Scientist: What is the target, and where does the binder sit?

Colleague: It is the tryptophan synthase alpha chain. The site consists mostly of loops, with parts of nearby strands and helices. All structures and binding changes here are computed, not measured.

Scientist: The target sequence is: MTAAPTEERMLRGAERPAPGHDLAARLRRDDGGVSLVPYLMAGHTGPDATRDIGRRLAHSGIAALELGIPHSDPLADGPVIQRAGQRALDAGTTTEGCLRLAADIAAEDAAPVVLMTYVNPVLAYGVRRFVRDAAEAGVAAVIVPDLPMEEAPDLDGALAERGVASVRLVAPTSTDDRVAAACAAATGFVYTVTVAGITGSRGDLPDCVERTLARVRARTHLPVAAGFGISRPEHLRRLRGHADAAIVGSSLVAEIDAGRDPYPMVKELLSSCR

The starting minibinder is: MEELLFKIEEKYNEYNPDIPWGGMQEYDEYDEETLKKQLELVEEAIKTGMSKKEFFKRLRKIGKDYVKKQ

Folding the sequences together gives this model.
């Protein structure tokens, strides 16, 4: 018996890192900058477009790529993402197809892929089957915005067995107890959401958003991501010192919906992440 | 407009504290008329004890109607 194989097997079994450890490391920046996490709606202008855009973005310097699975009843989507989802559904996009797209993008071995899905597509696919296929696709984390953390233990347990993170959401209206519970349940990162955005011309970070980010950062060692109205370099600069990552959703999806190349927007935002 | 967004979120959290409002809804995406319809729906949901299933069905309809107008 050689010491290397036995020792490696024992260390792996005894000291396995938390789900999403590598994802968390990618989101953290030592220079005080803010990491960028673009969002794509899977299949929005066809599966080939999603694959090509996703592969290109994976190598652009982003920290992770969020890939949305379209759903007919998207509880939390605004109208831009809602339209993109409906177009993807009308074109025949399925959960299985989205997992294949995630695998194609993850195979780039560059930015990790984070899936965003509502709970019913997961249930319809089968929870254990979904987790197996997501893990085999190389998915680093899953976000299920309509699944309360009290109802999540079975999904979270299955994800953790495969080393896949389960991201939790926090809002400005979340109580301190809810924030603490979400931070305790989360793996990978904590996603701070808000309807209050940056007004487009020259808004400061709203006080309620700043306080919410501070409340979350005080309660977790995980990276904290902010998702609201990010479309311009100054939005990222305002997040410096408040969030570890910024999620770019509707503005990027709107570029794709208009038939424009999203890469210039992502490249411009990346130049401001430092 | 910003005041209306925060009011919707506050009322929604009273009705449904378990699932955050506006997870993927970004600021200024809906017009003011539509936001007022959303607020009225949330206030009705509180007053009547509306089921989550019925609430989200009606919320989706408000969103679909707005998208059709665009």
């Amino acid at each position: 018996m050689t010491a290397a194989p036995t020792e490696e097997r024992m260390l792996r079994g005894a000291e396995r890192p938390a789900p999403g450890h590598d994802l968390a490391a990618r989101l953290r920046r030592d220079d005080g900058g803010v990491s960028l996490v673009p969002y794509l709606m899977a299949g929005h202008t066809g599966p080939d477009a999603t694959r090509d855009i996703g592969r290109r973005l994976a190598h652009s310097g982003i920290a992770a790529l969020e890939l949305g699975i379209p759903h007919s009843d998207p509880l939390a989507d605004g109208p831009v993402i809602q339209r993109a989802g409906q177009r993807a559904l009308d074109a025949g996009t399925t959960t299985e197809g989205c997992l294949r797209l995630a695998a194609d993008i993850a195979a780039e071995d560059a930015a990790p892929v984070v899936l965003m899905t509502y709970v019913n597509p997961v249930l319809a696919y089968g929870v254990r089957r979904f987790v197996r296929d997501a893990a085999e696709a190389g998915v680093a984390a899953v976000i299920v915005p309509d699944l309360p953390m009290e109802e999540a233990p079975d999904l979270d347990g299955a994800l953790a067995e495969r080393g896949v993170a389960s991201v939790r959401l926090v809002a400005p209206t979340s109580t301190d107890d809810r924030v603490a519970a979400a931070c305790a349940a989360a793996t990978g990162f904590v996603y701070t959401v808000t309807v209050a955005g940056i007004t487009g011309s020259r808004g400061d970070l709203p006080d309620c958003v700043e306080r919410t980010l501070a409340r979350v950062r005080a309660r977790t060692h995980l990276p904290v991501a902010a998702g609201f109205g990010i479309s311009r370099p100054e939005h990222l600069r305002r997040l410096r010192g408040h969030a570890d990552a910024a999620i770019v959703g509707s503005s990027l999806v709107a570029e794709i919906d208009a038939g424009r190349d999203p890469y210039p927007m992502v490249k411009e935002l990346l130049s401001s992440c430092r | 407009m910003e005041e209306l967004l925060f009011k919707i979120e506050e009322k929604y959290n009273e009705y449904n504290p378990d699932i955050p409002w506006g997870g993927m809804q970004e600021y200024d995406e809906y017009d003011e008329e539509t936001l007022k319809k959303q607020l009225e729906l949330v206030e009705e949901a509180i007053k009547t004890g509306m089921s989550k299933k019925e609430f989200f069905k009606r919320l989706r309809k408000i969103g679909k109607d707005y998208v059709k107008k665009q």

Binder E9, in helix 1, rests against target P172, T173 and V195, while loop residue E26 touches target G229 and hydrogen-bonds to the S250 backbone. Would E9M+E26K hurt binding?

Colleague: No, the prediction shows no real effect. Methionine keeps the same neighbours, but K26 moves to target D77 and G78 as the binder shifts. The new contacts may offset those lost. The start remains our baseline.

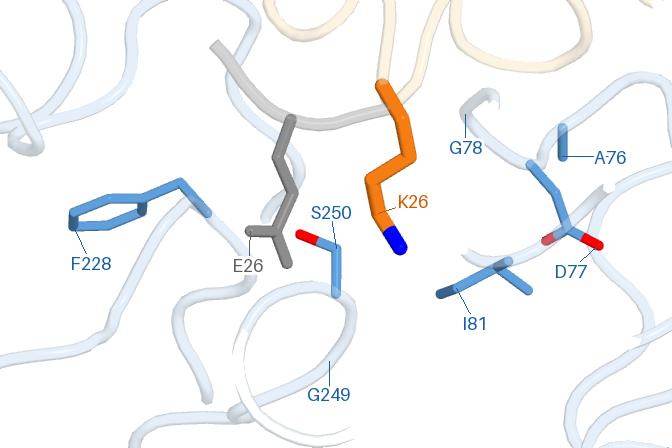
E26K near target D77, G78 and S250, with the old side chain gray, the new one orange and target residues blue. In every panel, a dashed line is a polar contact in that particular model; a bond that most other predictions lack is treated as absent in the text.

Scientist: Binder W21, in the loop, touches target V195, and R60, in helix 3, forms a salt bridge with target D73. Does W21L+R60N weaken binding?

Colleague: No, it is predicted to strengthen it, and both changes enter the baseline. L21 touches target A76 as well as V195. N60 stays against target D73 and hydrogen-bonds to the P74 backbone. Smaller side chains may fit these loops better, though neither change can be credited alone.

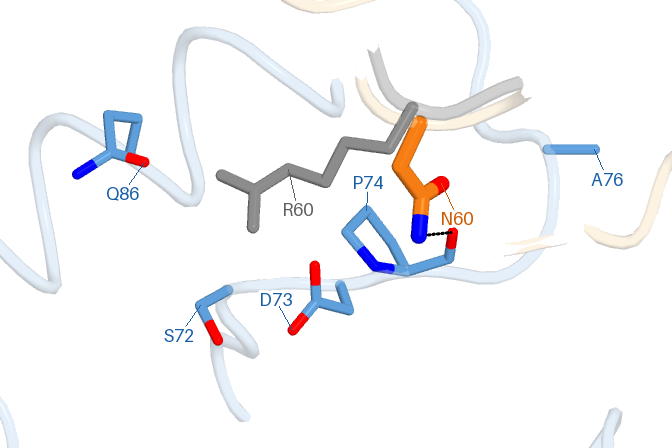
R60N beside target D73 and P74.

Scientist: Binder L21 now touches target A76 and V195, and F56, in helix 3, meets target L75. What would you expect from L21Y+F56M?

Colleague: Expect roughly unchanged binding, so the baseline stays. Tyrosine keeps only V195, and methionine still meets L75, which apparently needs no aromatic partner.

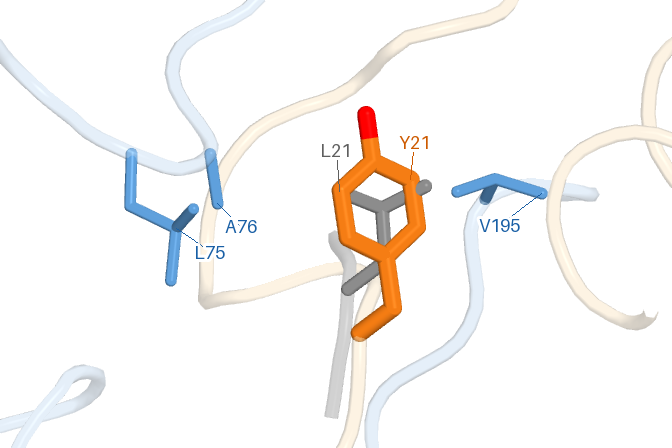
L21Y near target A76 and V195.

Scientist: In the binder's loop, D18 touches target P148 and forms a salt bridge with R178, close to the like charge of E150. Binder G22 grazes target V193 to V195. Does D18L+G22S outperform the baseline?

Colleague: No, it is predicted to underperform. The binder shifts, both new residues merely brush the target around A196, and binder N13 loses its hydrogen bonds to target T173. Leucine cannot form the salt bridge, which may have anchored the loop, but replacing flexible glycine could also matter.

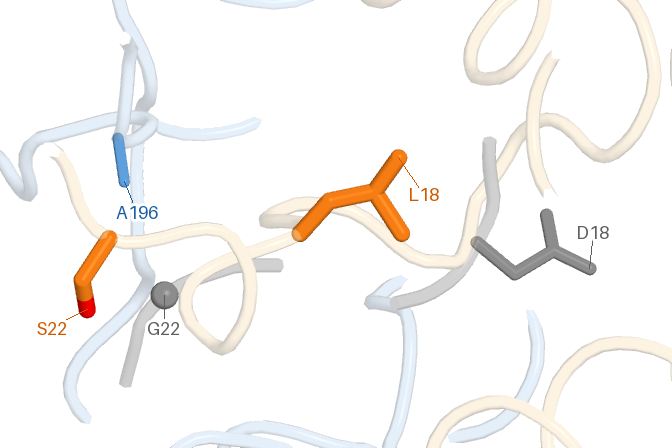
D18L+G22S near target A196, with the old binder laid onto the new pose.

Scientist: In helix 1 of the baseline, E9 hydrogen-bonds to target T194, and N13 to target T173. Would E9K+N13D hurt binding?

Colleague: Yes, it is predicted to hurt. K9 touches only target V195, and D13 keeps a hydrogen bond to T173 but loses the one to its backbone. The changed charges may suit these threonines poorly.

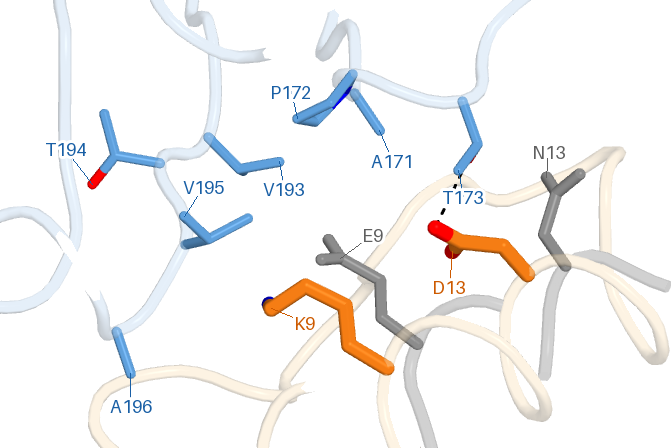
E9K+N13D near target T173, T194 and V195.

Scientist: Binder M24, in the loop, nestles against target Y39, I81 and M116, and N60 bonds to target P74. Does M24W+N60K weaken binding?

Colleague: Yes, in the prediction it does. Tryptophan keeps M116 but leaves Y39 and I81 for other target residues, including L169 and Y191. Lysine trades the P74 bond for a salt bridge with target D73, like the starting arginine. Fit seems to count for more than bulk or charge pairing.

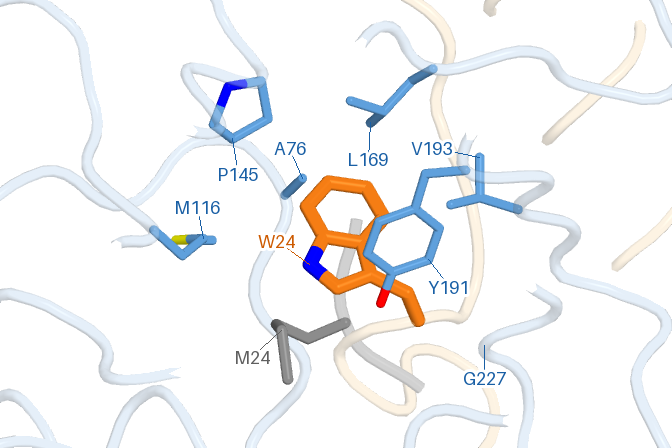
M24W among target M116, L169 and Y191.

Scientist: Binder E9 lies against target T194 and V195, and loop residue E29 against target P79 and V80. What should I expect from E9I+E29K?

Colleague: Expect weaker binding, likely. I9 only skims target T173, and K29 keeps just P79. Methionine kept its packing at position 9 and was tolerated, so lost packing may matter more than lost charge, though K29 could contribute.

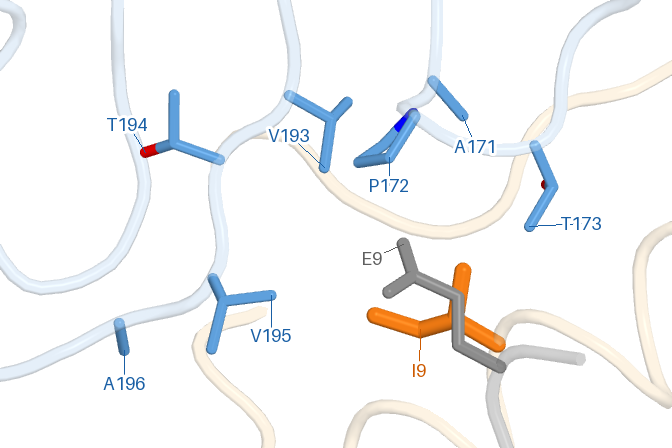
E9I near target T173, T194 and V195.

Scientist: The binder's loop residue Y30 lies on target G78 and P79 and hydrogen-bonds to D77 and Q82, while F56 meets target L75. Does Y30L+F56M bind better than the baseline?

Colleague: No, it is predicted to bind far worse. L30 retains only P79, while M56 keeps L75. F56M was tolerated in an earlier step, so suspicion falls on leucine, which has neither tyrosine's flat ring nor its hydroxyl.

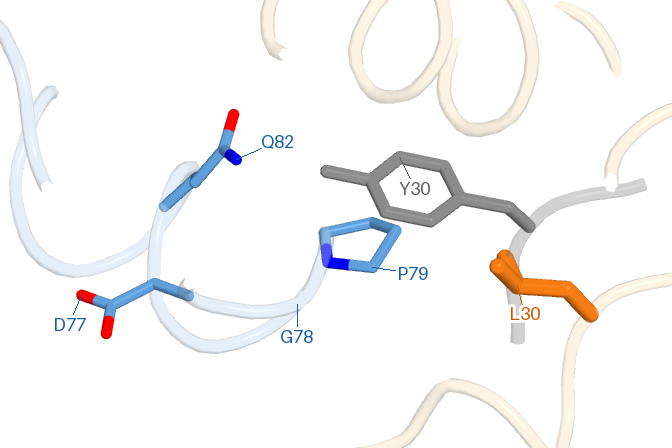
Y30L beside target D77, G78, P79 and Q82.

Scientist: The backbone of binder G23, in the loop, hydrogen-bonds to target Y191, and F56 still touches target L75. Would G23V+F56V hurt how the binder sticks?

Colleague: No, no real effect is predicted. V23 exchanges that bond for nonpolar contact with target P145 and L169, perhaps an even trade. V56 touches target D73 and L75. Neither change is kept.

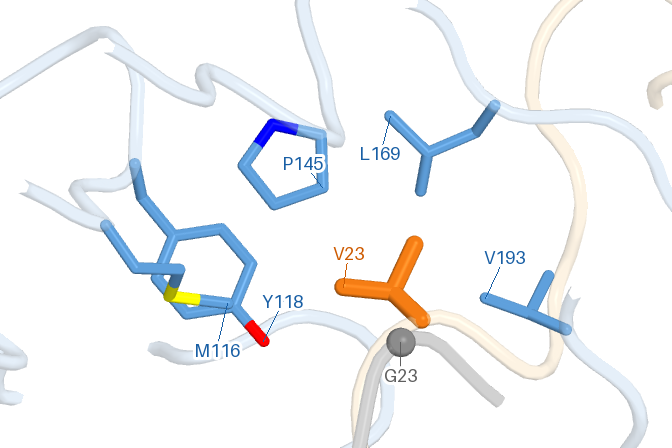
G23V near target P145 and L169.

Scientist: In binder helix 3, L59 touches target A76, while K64 bonds to the target's S72 backbone and pairs with D73. Does L59H+K64Y weaken binding?

Colleague: Yes, that is the prediction. H59 just brushes target L75. Y64 keeps the S72 bond and reaches target P74 and Q82, which probably fails to repay the lost salt bridge and leucine packing.

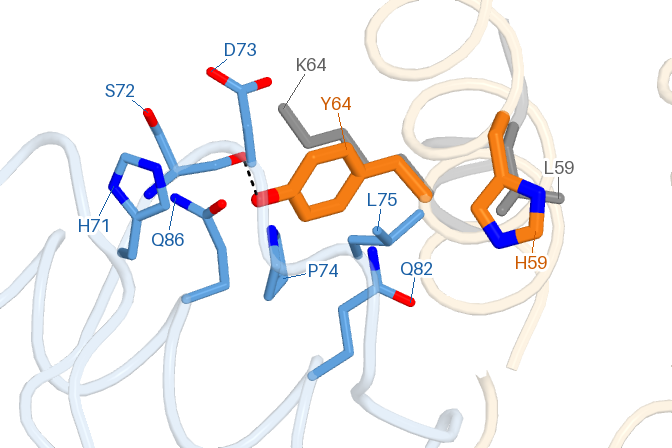
L59H+K64Y near target S72, D73, L75 and Q82.

Scientist: Binder E26 rests on target S250, and Y30 has its hydrogen bonds to target D77 and Q82. What would you expect from E26G+Y30F?

Colleague: Expect stronger binding, probably, and both changes join the baseline. F30 loses those bonds but still covers target G78 and P79. G26 makes little contact, yet binder Q25 gains a backbone hydrogen bond with target G78, and binder E9 bonds to the backbone of target V195. Glycine may let the loop settle, although this step does not isolate it.

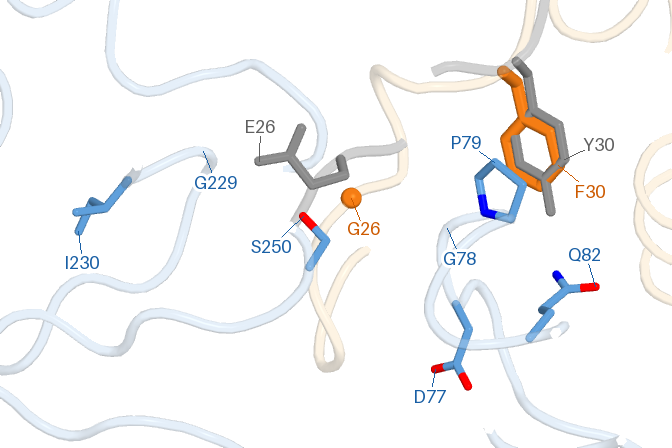
E26G+Y30F near target G78, P79 and S250.

Scientist: Binder F6, in helix 1, touches target A196, P206 and C208, and F30 covers target G78 and P79. Does F6Q+F30Y outperform this baseline?

Colleague: No, they are predicted to perform alike. Q6 has no lasting contact, while Y30 regains the bonds to target D77 and Q82. The effects may cancel, or both may be small.

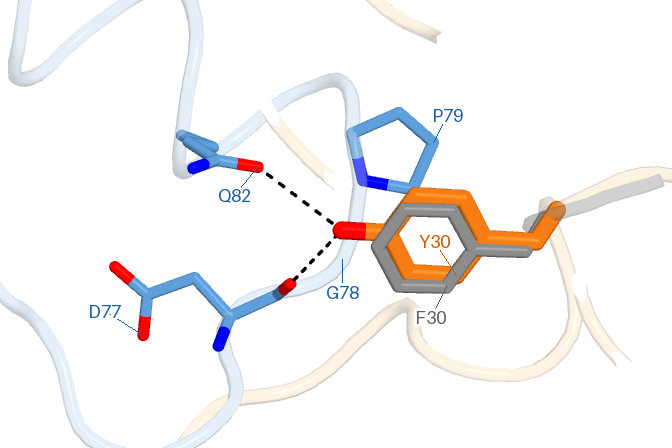
F30Y beside target D77, G78, P79 and Q82.

Scientist: Binder N13 hydrogen-bonds to target T173, and loop residue D28 grazes target V195 and G197. Would N13A+D28E hurt binding?

Colleague: No, I expect no real effect, and the baseline stands. Alanine still touches T173, and E28 only brushes target V195 and G229. The asparagine's hydrogen bonds seem dispensable.

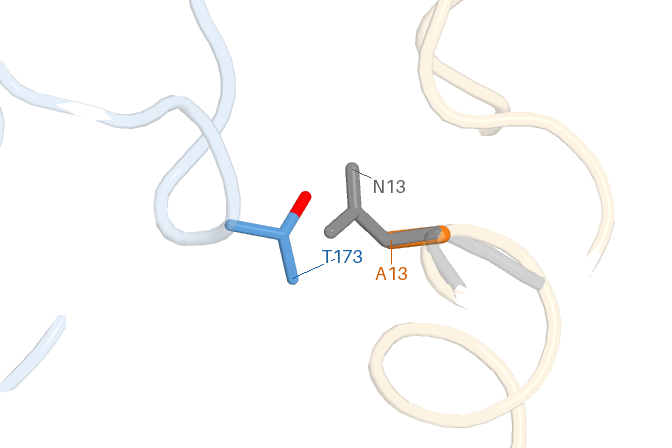
N13A beside target T173.

Scientist: Binder E9 now touches target P172 and bonds to T194 and V195, with N13 still on target T173. Does E9Y+N13G weaken binding?

Colleague: Yes, modelled binding is weaker. Y9 keeps only V195, G13 hardly reaches T173, and binder F6 leaves target A196 and C208. The bulky ring may fit poorly, and glycine may loosen the helix.

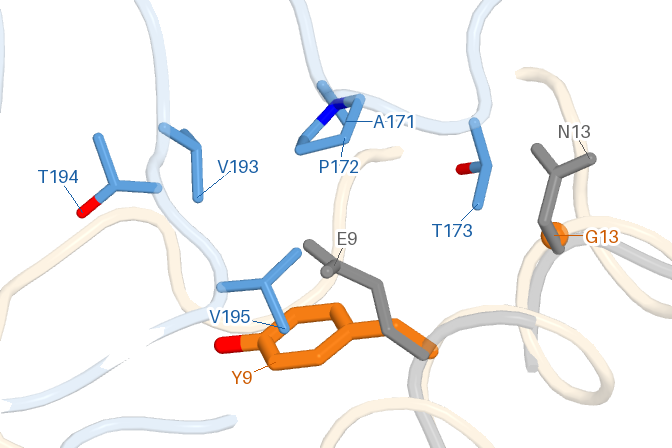
E9Y+N13G near target P172, T173, T194 and V195.

Scientist: Binder L5, in helix 1, rests on target V195, and G26 skims target G78, P79 and S250. What do you expect from L5Y+G26V?

Colleague: Expect much weaker binding. Y5 touches target V195 and A196, while V26 makes only glancing contacts. The binder shifts, and its E9 loses the packing on target T194 and the bond to V195. Either the larger ring or valine's restricted backbone could be responsible.

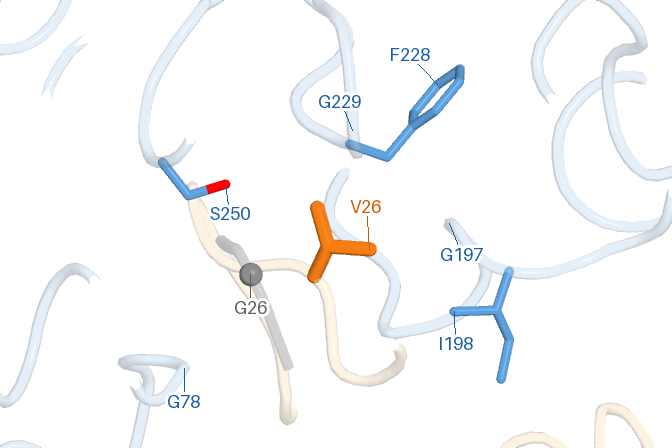
G26V near target G197, F228 and S250.

Scientist: Binder N13 bonds to target T173, and G23 now lightly touches target M116, L169, Y191 and V193. Does N13A+G23A beat the baseline?

Colleague: No, predicted binding is similar. A13 stays on T173, while A23 touches target P145 and its backbone bonds to Y191. As with valine earlier, there seems to be room for a small side chain at position 23.

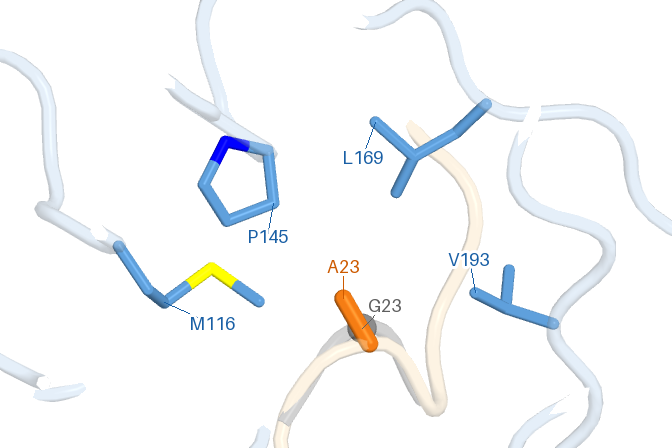
G23A near target M116, P145, L169 and V193.

Scientist: Which design is best overall?

Colleague: The one carrying W21L+E26G+Y30F+R60N, which has a confidently modelled interface and is predicted to bind far better than the start: MEELLFKIEEKYNEYNPDIPLGGMQGYDEFDEETLKKQLELVEEAIKTGMSKKEFFKRLNKIGKDYVKKQ

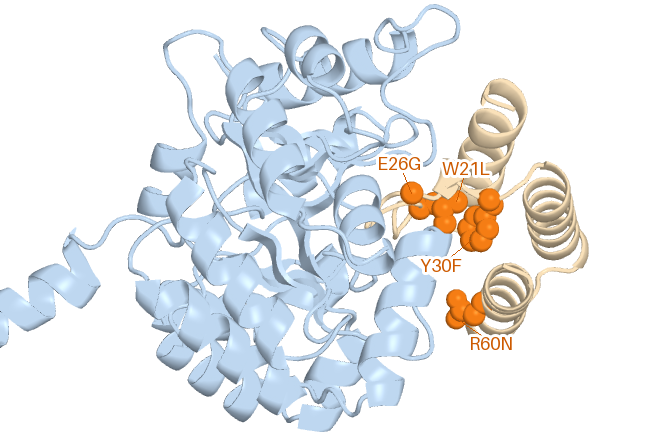
The final complex, with the target pale blue, the binder pale orange and side chains that differ from the start as orange spheres.

Scientist: So what does this target want from a binder?

Colleague: The changes came in pairs, so individual preferences are inferences. In the binder's loop, the predictions favor an aromatic ring at 30 over target G78 and P79, methionine at 24 against target Y39, I81 and M116, and aspartate at 18 facing target R178. They also favor leucine at 21 and glycine at 26, next to the hydrogen-bonding Q25.

On the binder's helices, they favor E9 against target T194 and V195, with nonpolar L59, compact polar N60 and positive K64 along target S72 to A76. Binder positions 23 and 56 tolerate other nonpolar residues, and 13 accepts alanine. The predictions argue against losing the ring at 30, putting tryptophan at 24, placing lysine, isoleucine or tyrosine at 9, or adding bulk at 5 and 26 together.